Side-chain requirements for a minibinder against an R1-A-like resistance protein

A binder for this site has to satisfy two kinds of chemistry at once. One part of the surface offers a strand edge with backbone groups available for hydrogen bonding, flanked by nonpolar and aromatic side chains. Another is rich in lysine and arginine, interspersed with valine and leucine. The target is the late blight resistance protein R1-A-like from Ipomoea, possibly a single domain of it, and the binder is a 64-residue minibinder.

Target sequence: MPREITDLVHLRYLALSTISSLYEFRFFKLKKLVTFIVTSWMEKCPLQLPCDILDLPQLRHLHVDKRCSQYLPCLVKKDLQTLYWLKVAISDANPNFEMVPNLRELGIFIEGQLAPSYLGSLVYLHRLEKLKFEVGRVEHFYLPTGFPPNLKKLTLRYTYLPWKEMDTIGKLPHLEVLKLKDFAFCGPTWEPSKQGFRKLKALLISCSNLKHWNASSNHFPVLERLVLRYCWELKQVPIKFAKIGTLNLIVLECCYSSLVSSAMLISSAKSGTLMGKAPLLVRKVGTKVELPIIESSEEEMMKADKSVLKNLKKLFW

Starting binder sequence: MKFQKAKKTKPEKLKFLDDDFLDIDDLDLSNPEFFEWFAGRNGLQFYADEETGTFIALAFDEDD

This is the structural model for those sequences.
């Protein structure tokens, strides 16, 4: 990495993809920097950043690798709009999100066991529109007791929650986009229990052991787009989704042929009624990926950490 | 260090993502095709050092 990069004092935007430590770099010199992005392609490299990045006076958007833990500022940062990734571990002080009152996007990387009230200040993030949780090594993840009141987009990854906890997420009054990545929810059956997801327009499920999705059109009344990736045990899209008038896109990647067929049947049924007046496009992706392999819950557990495996057995039973 | 204009051609794996599903965590920025496309869509200048696997995208204040 050229050391002179921090001599470019008029930089407003800087994005780096590197495996080298950045600890020795004098990023504090970049007084005009608005956007700073740091990623790495090597998981076990010594990627480090100096600890004063959030002190940059014009910074609005920070997106760093999860290995580069960040602390919330000691002084209020009114201009900060994007923060990825805040590392939260058992030994850290409770985050005070009132220090970043105008935050619009937040990613939280969780390690270790946290009490549910640890994230209680999330409710003060009145402008937050996008929230992400990614979980590292924990015994149990618990949903926070309160969410930002105007939240529109939620992503969960490796949270390993039972599907019944989805009713809590369904109560979020402004939620428009939900992404469930890499065993965010676990278990063979999802049956939404109440009228929820009132504004949900987009749903992504990736890498899931869901087998039975017992849902109808009133569970997702305004859904527009459905993306299913690596849903190895899901054999059909709920056929009643044909009655969702707003549904205009289903993307299927590396899933069973029966899932694709069920989506095509839904598309045909919608064309016959035209209740929603929008045609439904079905896209199959994965011509270069291996066919999906049905993995048993026990096979997935054998590949996991022992503590994660214990939690998964609880979730499936 | 020489910077060049980035290509704006959307990679094939991203053609089915829209604004609701596309965010920076969905981009493999270690892949030079994705990093260059990211730089191009944001109007950034681009630099790659393939020997070290380092990619840099940047813009200056003078573009305000």
């Amino acid at each position: 990495m050229p050391r002179e990069i921090t001599d470019l004092v008029h930089l407003r935007y800087l994005a780096l993809s590197t495996i080298s430590s950045l600890y020795e770099f004098r990023f504090f010199k970049l007084k005009k920097l608005v956007t700073f992005i740091v990623t790495s392609w090597m998981e076990k490299c010594p990627l480090q950043l100096p600890c004063d990045i959030l002190d940059l006076p014009q910074l609005r958007h920070l997106h760093v690798d999860k290995r580069c833990s960040q602390y919330l500022p000691c002084l209020v940062k009114k201009d900060l709009q994007t923060l990825y990734w805040l590392k939260v571990a058992i030994s850290d002080a409770n985050p005070n999100f009132e220090m970043v009152p105008n935050l619009r996007e937040l990613g939280i990387f969780i390690e270790g066991q946290l009490a549910p009230s640890y994230l209680g200040s999330l409710v003060y993030l009145h402008r937050l529109e996008k929230l992400k949780f990614e979980v590292g090594r924990v015994e149990h993840f618990y949903l926070p007791t309160g969410f930002p009141p105007n939240l529109k987009k939620l992503t969960l990854r490796y949270t390993y929650l039972p599907w019944k906890e989805m009713d809590t997420i369904g109560k979020l009054p402004h939620l428009e986009v939900l992404k469930l990545k890499d065993f965010a929810f676990c278990g063979p059956t999802w049956e939404p229990s109440k009228q929820g997801f009132r504004k949900l327009k987009a749903l992504l499920i990736s890498c899931s052991n869901l087998k039975h999705w017992n849902a109808s059109s009133n569970h997702f009344p305004v859904l527009e787009r459905l993306v299913l990736r690596y849903c190895w045990e899901l054999k059909q899209v709920p056929i009643k989704f044909a009655k969702i008038g707003t549904l205009n896109l289903i993307v299927l990647e590396c899933c069973y042929s029966s899932l694709v067929s069920s989506a095509m049947l839904i598309s045909s049924a919608k064309s016959g009624t035209l209740m929603g007046k929008a045609p439904l496009l079905v896209r199959k992706v994965g011509t270069k990926v291996e066919l999906p392999i049905i993995e048993s819950s026990e096979e997935e557990m054998m590949k996991a950490d022992k503590s994660v495996l214990k939690n998964l057995k609880k979730l499936f039973w | 260090m020489k910077f060049q204009k980035a290509k704006k051609t959307k990679p094939e794996k991203l053609k089915f993502l829209d604004d609701d599903f596309l965010d920076i965590d969905d981009l493999d920025l270690s892949n030079p095709e994705f990093f260059e496309w990211f730089a191009g869509r944001n109007g950034l200048q681009f630099y790659a050092d393939e020997e070290t696997g380092t990619f840099i995208a940047l813009a200056f204040d003078e573009d305000d």

All structures and effects described here come from comparing computed models of the interface, and none is measured. In the starting complex, the binder's second strand pairs with the target strand running from R12 to S17. The binder's helix lies against target A15, S17 and I37, while an acidic binder loop reaches target K132, K179, K181 and R225. Each variant makes two replacements in the running best, which is initially the starting design.

The first variant combines I56→K and A57→S in the binder's pairing strand. I56 rests against target M1 and L16, and A57 shares a backbone hydrogen bond with target A15. The pair is predicted to underperform the running best by a wide margin. No reliable bound arrangement emerges, so there are no new contacts to interpret. A charge in a nonpolar patch and a hydroxyl at the paired strand are both plausible liabilities.

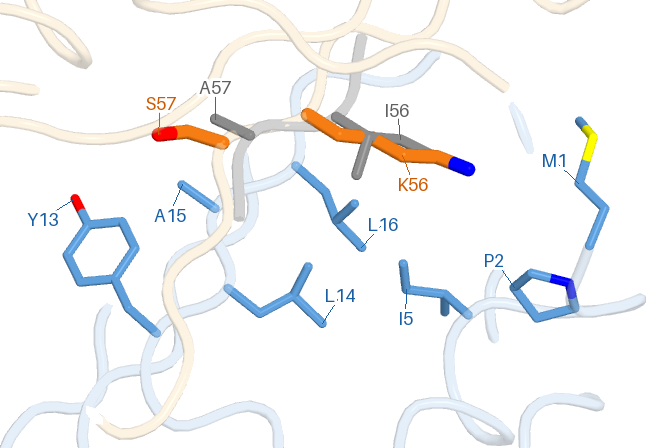
Binder I56→K and A57→S near target M1, A15 and L16, with old side chains in gray, new ones in orange and target residues in blue. Each close-up shows one of several predicted models, with close polar atoms joined by dashes; the discussion ignores those that don't recur across predictions.

The next variant joins F21→M to A57→V. Binder F21 lies against target K179, A202, R225 and V227 and hydrogen-bonds to K179 through its backbone, while A57 pairs with target A15. We would expect binding to be much weaker than the running best's. The binder again cannot be placed with confidence. Valine ordinarily suits a strand, so any harm it does may come from its size, although losing the aromatic ring at position 21 could also be responsible.

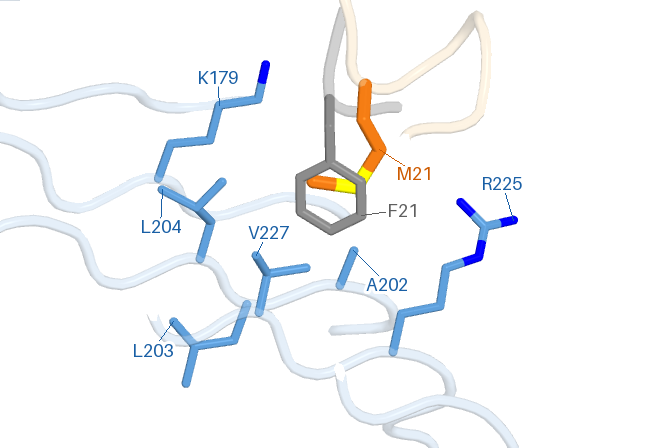
Binder F21→M among target K179, A202, R225 and V227.

I56→L and A57→I keep both strand positions nonpolar, replacing the residues that meet target M1 and L16 and target A15, respectively. Grafting them onto the running best greatly loosens its predicted grip. The model settles on no dependable complex. Since leucine is a mild substitute for isoleucine, suspicion falls on the added bulk at position 57, though the two are not tested separately.

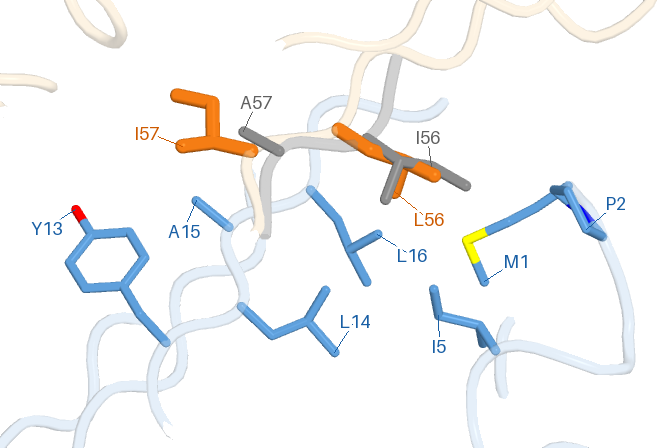
Binder I56→L and A57→I beside target M1, A15 and L16.

F55→Y and F60→L alter the aromatic residues of the same strand. Binder F55 touches target S17 and pairs with its backbone, and F60 contacts target L8, H10 and L11. The modelled association is about on par with the running best, which is retained. Y55 preserves both interactions with S17, L60 keeps only L11, and binder F38 gains contact with target Y13. The wider reach of the ring at position 60 therefore appears dispensable.

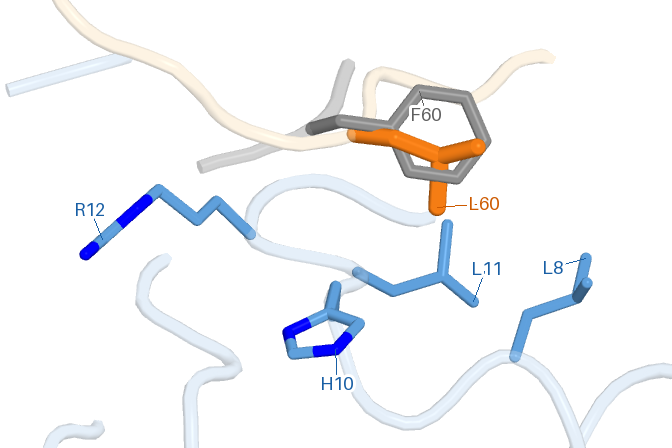
Binder F60→L next to target L8, H10, L11 and R12.

D18→L and L44→V fall in the binder's loops, where D18 forms a salt bridge with target R225 and L44 leans on target Y13. The prediction classes this pair as strongly affinity-reducing. L18 finds no lasting partner, V44 still reaches Y13, and binder D61 no longer packs against target K32. Loss of the charge pair is the most evident explanation, but the shorter, branched valine may contribute.

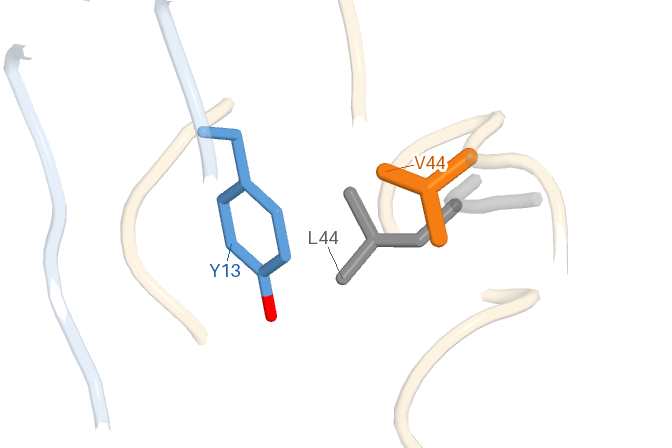
Binder L44→V beside target Y13.

Another variant carries I56→T and L58→W. Binder I56 contacts target M1 and L16, and L58 contacts target L11. In the computed comparison it underperforms the running best. T56 retains only L16, and W58 gains no partner beyond L11. Binder D26 loses its salt bridge to target K179, and binder D61 loses its backbone bond to target H10 and its packing against K32. Reduced nonpolar coverage at 56 or crowding at 58 may disturb how the strand sits.

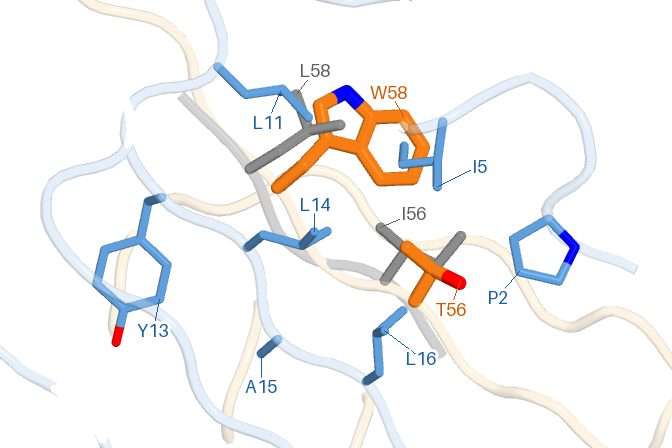
Binder I56→T and L58→W with target I5, L11, Y13 and L16.

D25→W and I56→F introduce two aromatic rings. Binder D25 hydrogen-bonds to target H63 and forms a salt bridge with K132, while I56 covers target M1 and L16. Binding is expected to be weaker than the running best's. Yet W25 spreads over target I37, H63, T82 and Y84 and hydrogen-bonds to E105, and F56 reaches target M1, P2, I5 and L16. The extra packing may fail to repay the lost salt bridge, or the larger rings may fit with some strain.

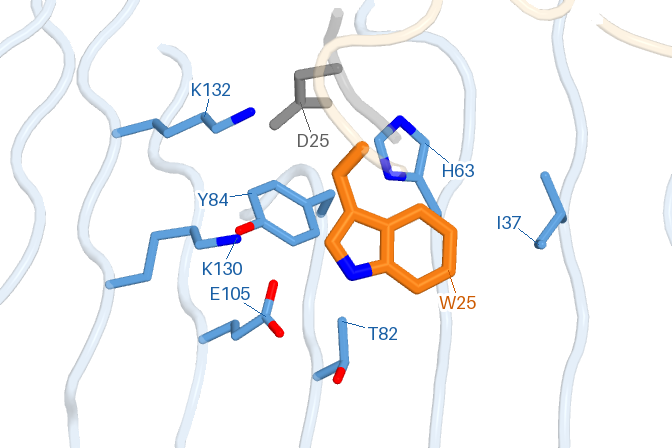
Binder D25→W near target H63, Y84, E105 and K132, with the old binder laid onto the new pose.

F38→W and F55→K involve both helix and strand. Binder F38 sits against target I37, and F55 meets target S17 through packing and backbone pairing. Together the replacements improve the predicted grip, and this variant becomes the running best. W38 only grazes target Y13 and I37, K55 keeps just the backbone bond, and binder G53 loses its hydrogen bond to target W41. These contacts do not explain the gain, and neither replacement can be credited alone.

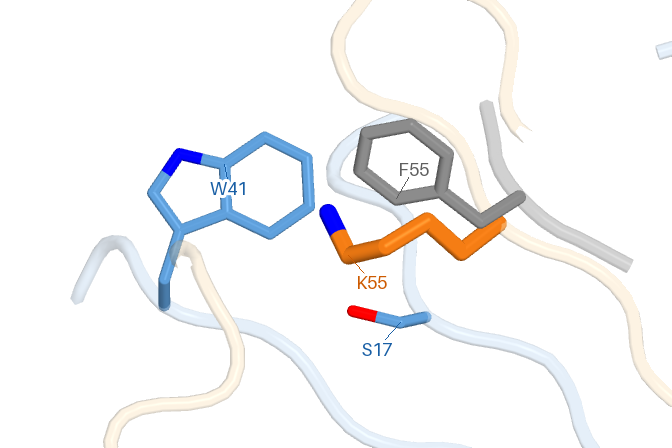
Binder F55→K near target S17 and W41.

On this new background come T52→L and K55→H. Binder T52 lies at the fringe of target W41, and K55 pairs with the backbone of target S17. The modelled association is disfavored relative to the running best. L52 brushes target M1 and I19, and H55 adds packing against S17 to the backbone bond. Other contacts form elsewhere, while binder F35 loses target L16, leaving no clear structural reason for the decline.

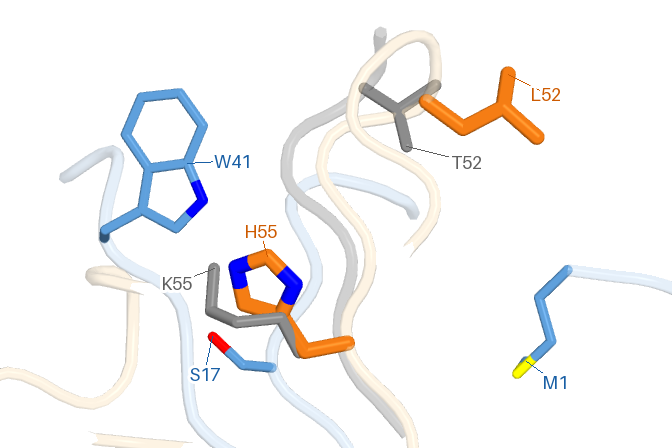
Binder K55→H and T52→L with target M1, S17 and W41.

In the variant with D26→Y and F35→H, the original aspartate bridges target K179 and K181, and the phenylalanine covers target A15, L16 and S17. The combination is computed to be strongly affinity-reducing. Y26 has no stable contact, H35 hydrogen-bonds to target Y13, and the binder shifts. Binder F21 loses its hydrogen bond to target K179 and its packing against A202 and L204, although binder D20 gains a salt bridge to target K153. Removing a charged anchor and a nonpolar one together probably unseats the interface.

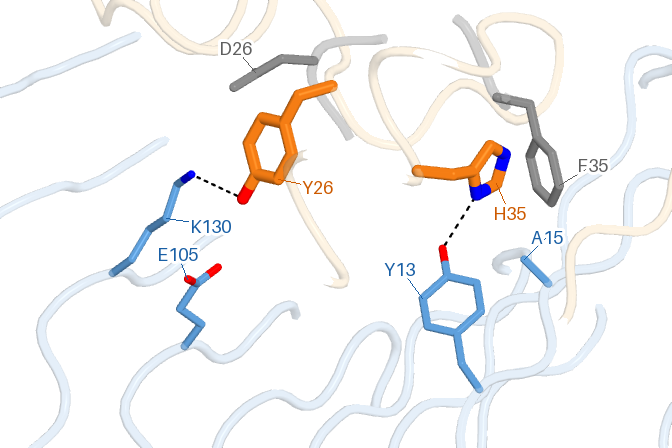
Binder F35→H and D26→Y with target Y13, A15, E105 and K130, the old binder being superimposed on the new pose.

L14→S and A57→R replace a binder loop residue with no persistent target contact and the alanine paired with target A15. The variant is predicted to fall far short of the running best. It yields no trustworthy bound structure, as with serine, valine and isoleucine at position 57. Each of those replacements has a companion, but the shared result suggests that there is little room here for more than a methyl group.

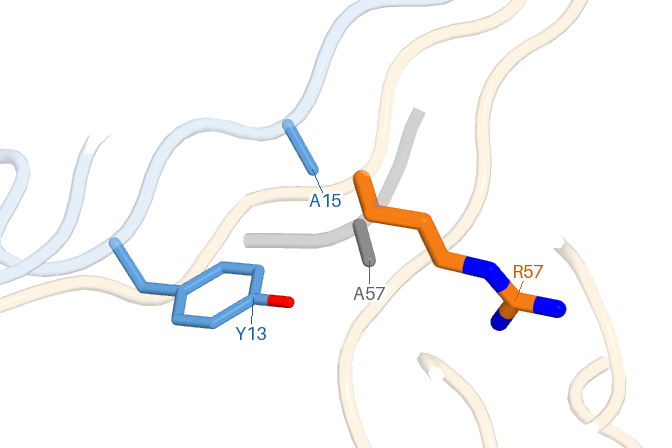
Binder A57→R beside target Y13 and A15.

S30→Y and G53→W enlarge two small binder residues. S30 contacts target W41, and G53 lightly touches target S17 and W41. We would expect weaker binding than the running best's. Y30 stays against W41, and W53 meets target I19 and W41. Binder F16 and I24 also gain packing, while F35 loses target L16. Two large rings may crowd the space around W41, although the contacts alone do not establish this.

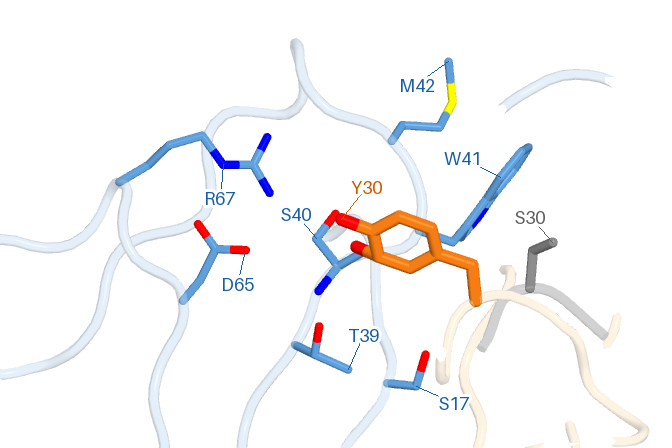
Binder S30→Y near target S17, T39 and W41.

L17→Y is next combined with F60→L. Binder L17 has no consistent partner, whereas F60 contacts target L8, H10 and L11. Adding both replacements tightens the predicted grip, and both pass into the running best. Y17 lies against target V227 and hydrogen-bonds to E253, while L60 again keeps only L11. Because F60→L appears earlier in a neutral pair, the tyrosine's new contacts are a plausible source of the gain, but no variant isolates them.

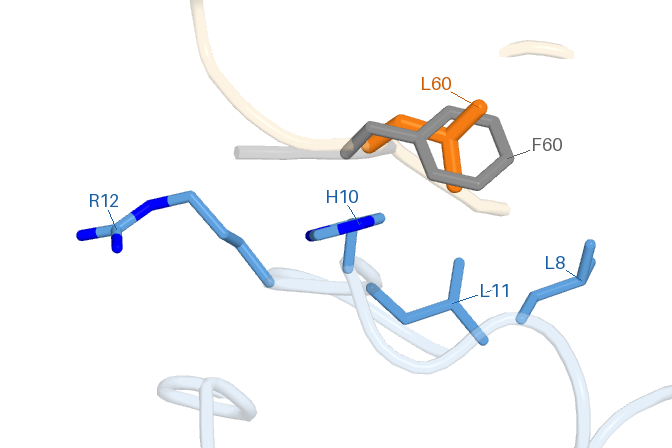
Binder F60→L alongside target L8, H10, L11 and R12.

T9→K lies in a binder loop and Q45→L in its first strand, and neither original residue makes sustained contact with the target. The computed association is favored over the running best, so both are kept. Neither new side chain settles against the target either. An effect on the binder's own conformation is possible, but direct contacts offer no explanation.

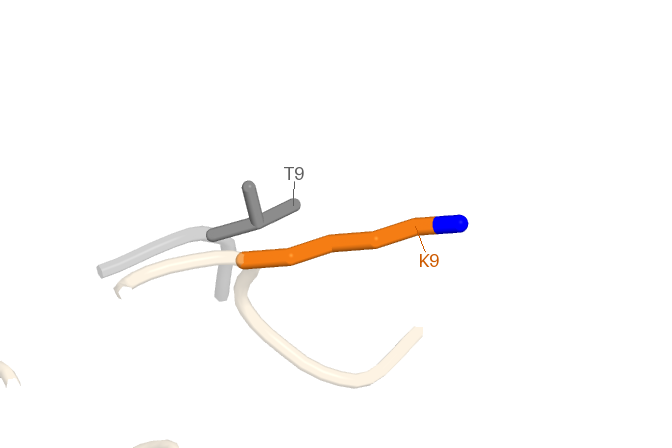
Binder T9→K, with no target residue near enough to be drawn.

The best design overall thus carries T9→K, L17→Y, F38→W, Q45→L, F55→K and F60→L. It is predicted to bind far better than the starting design, and its interface is modelled with confidence. In this complex binder W38 rests on target Y13, A15 and I37. Binder Y17 contacts target V227 and V251 and hydrogen-bonds to R229 in place of E253, so its polar partner is less certain than its packing against V227.

Final binder sequence: MKFQKAKKKKPEKLKFYDDDFLDIDDLDLSNPEFFEWWAGRNGLLFYADEETGTKIALALDEDD

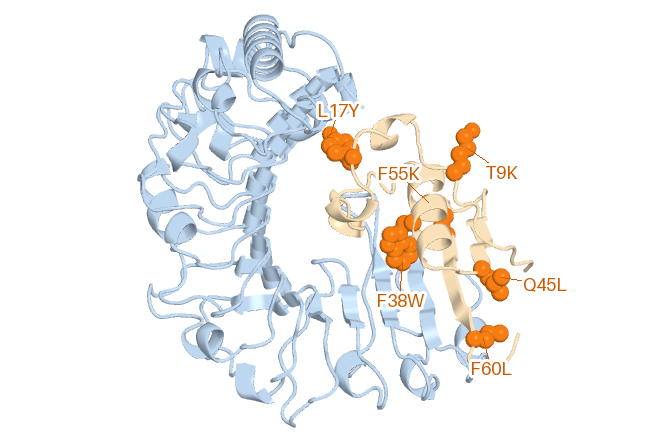
The whole final complex, with the target in pale blue, the binder in pale orange and side chains that differ from the start as orange spheres.

For this target, the predictions favor a binder whose positions 55, 57, 59 and 61 pair through the backbone with the target segment from H10 to S17. Along that binder strand they favor alanine at 57, isoleucine at 56 and leucine at 58, while lysine serves at 55 and leucine suffices at 60. Aromatic residues at binder positions 35 and 38 cover the surface around target A15 and I37, and those at 17 and 21 meet the patch around target V227. Aspartates at binder positions 18, 23, 25 and 26 complement the target's lysines and R225. The predictions disfavor variants that enlarge position 57, exchange salt-bridging aspartates for bulky uncharged residues, or put two large rings around target W41, even where those changes add contacts.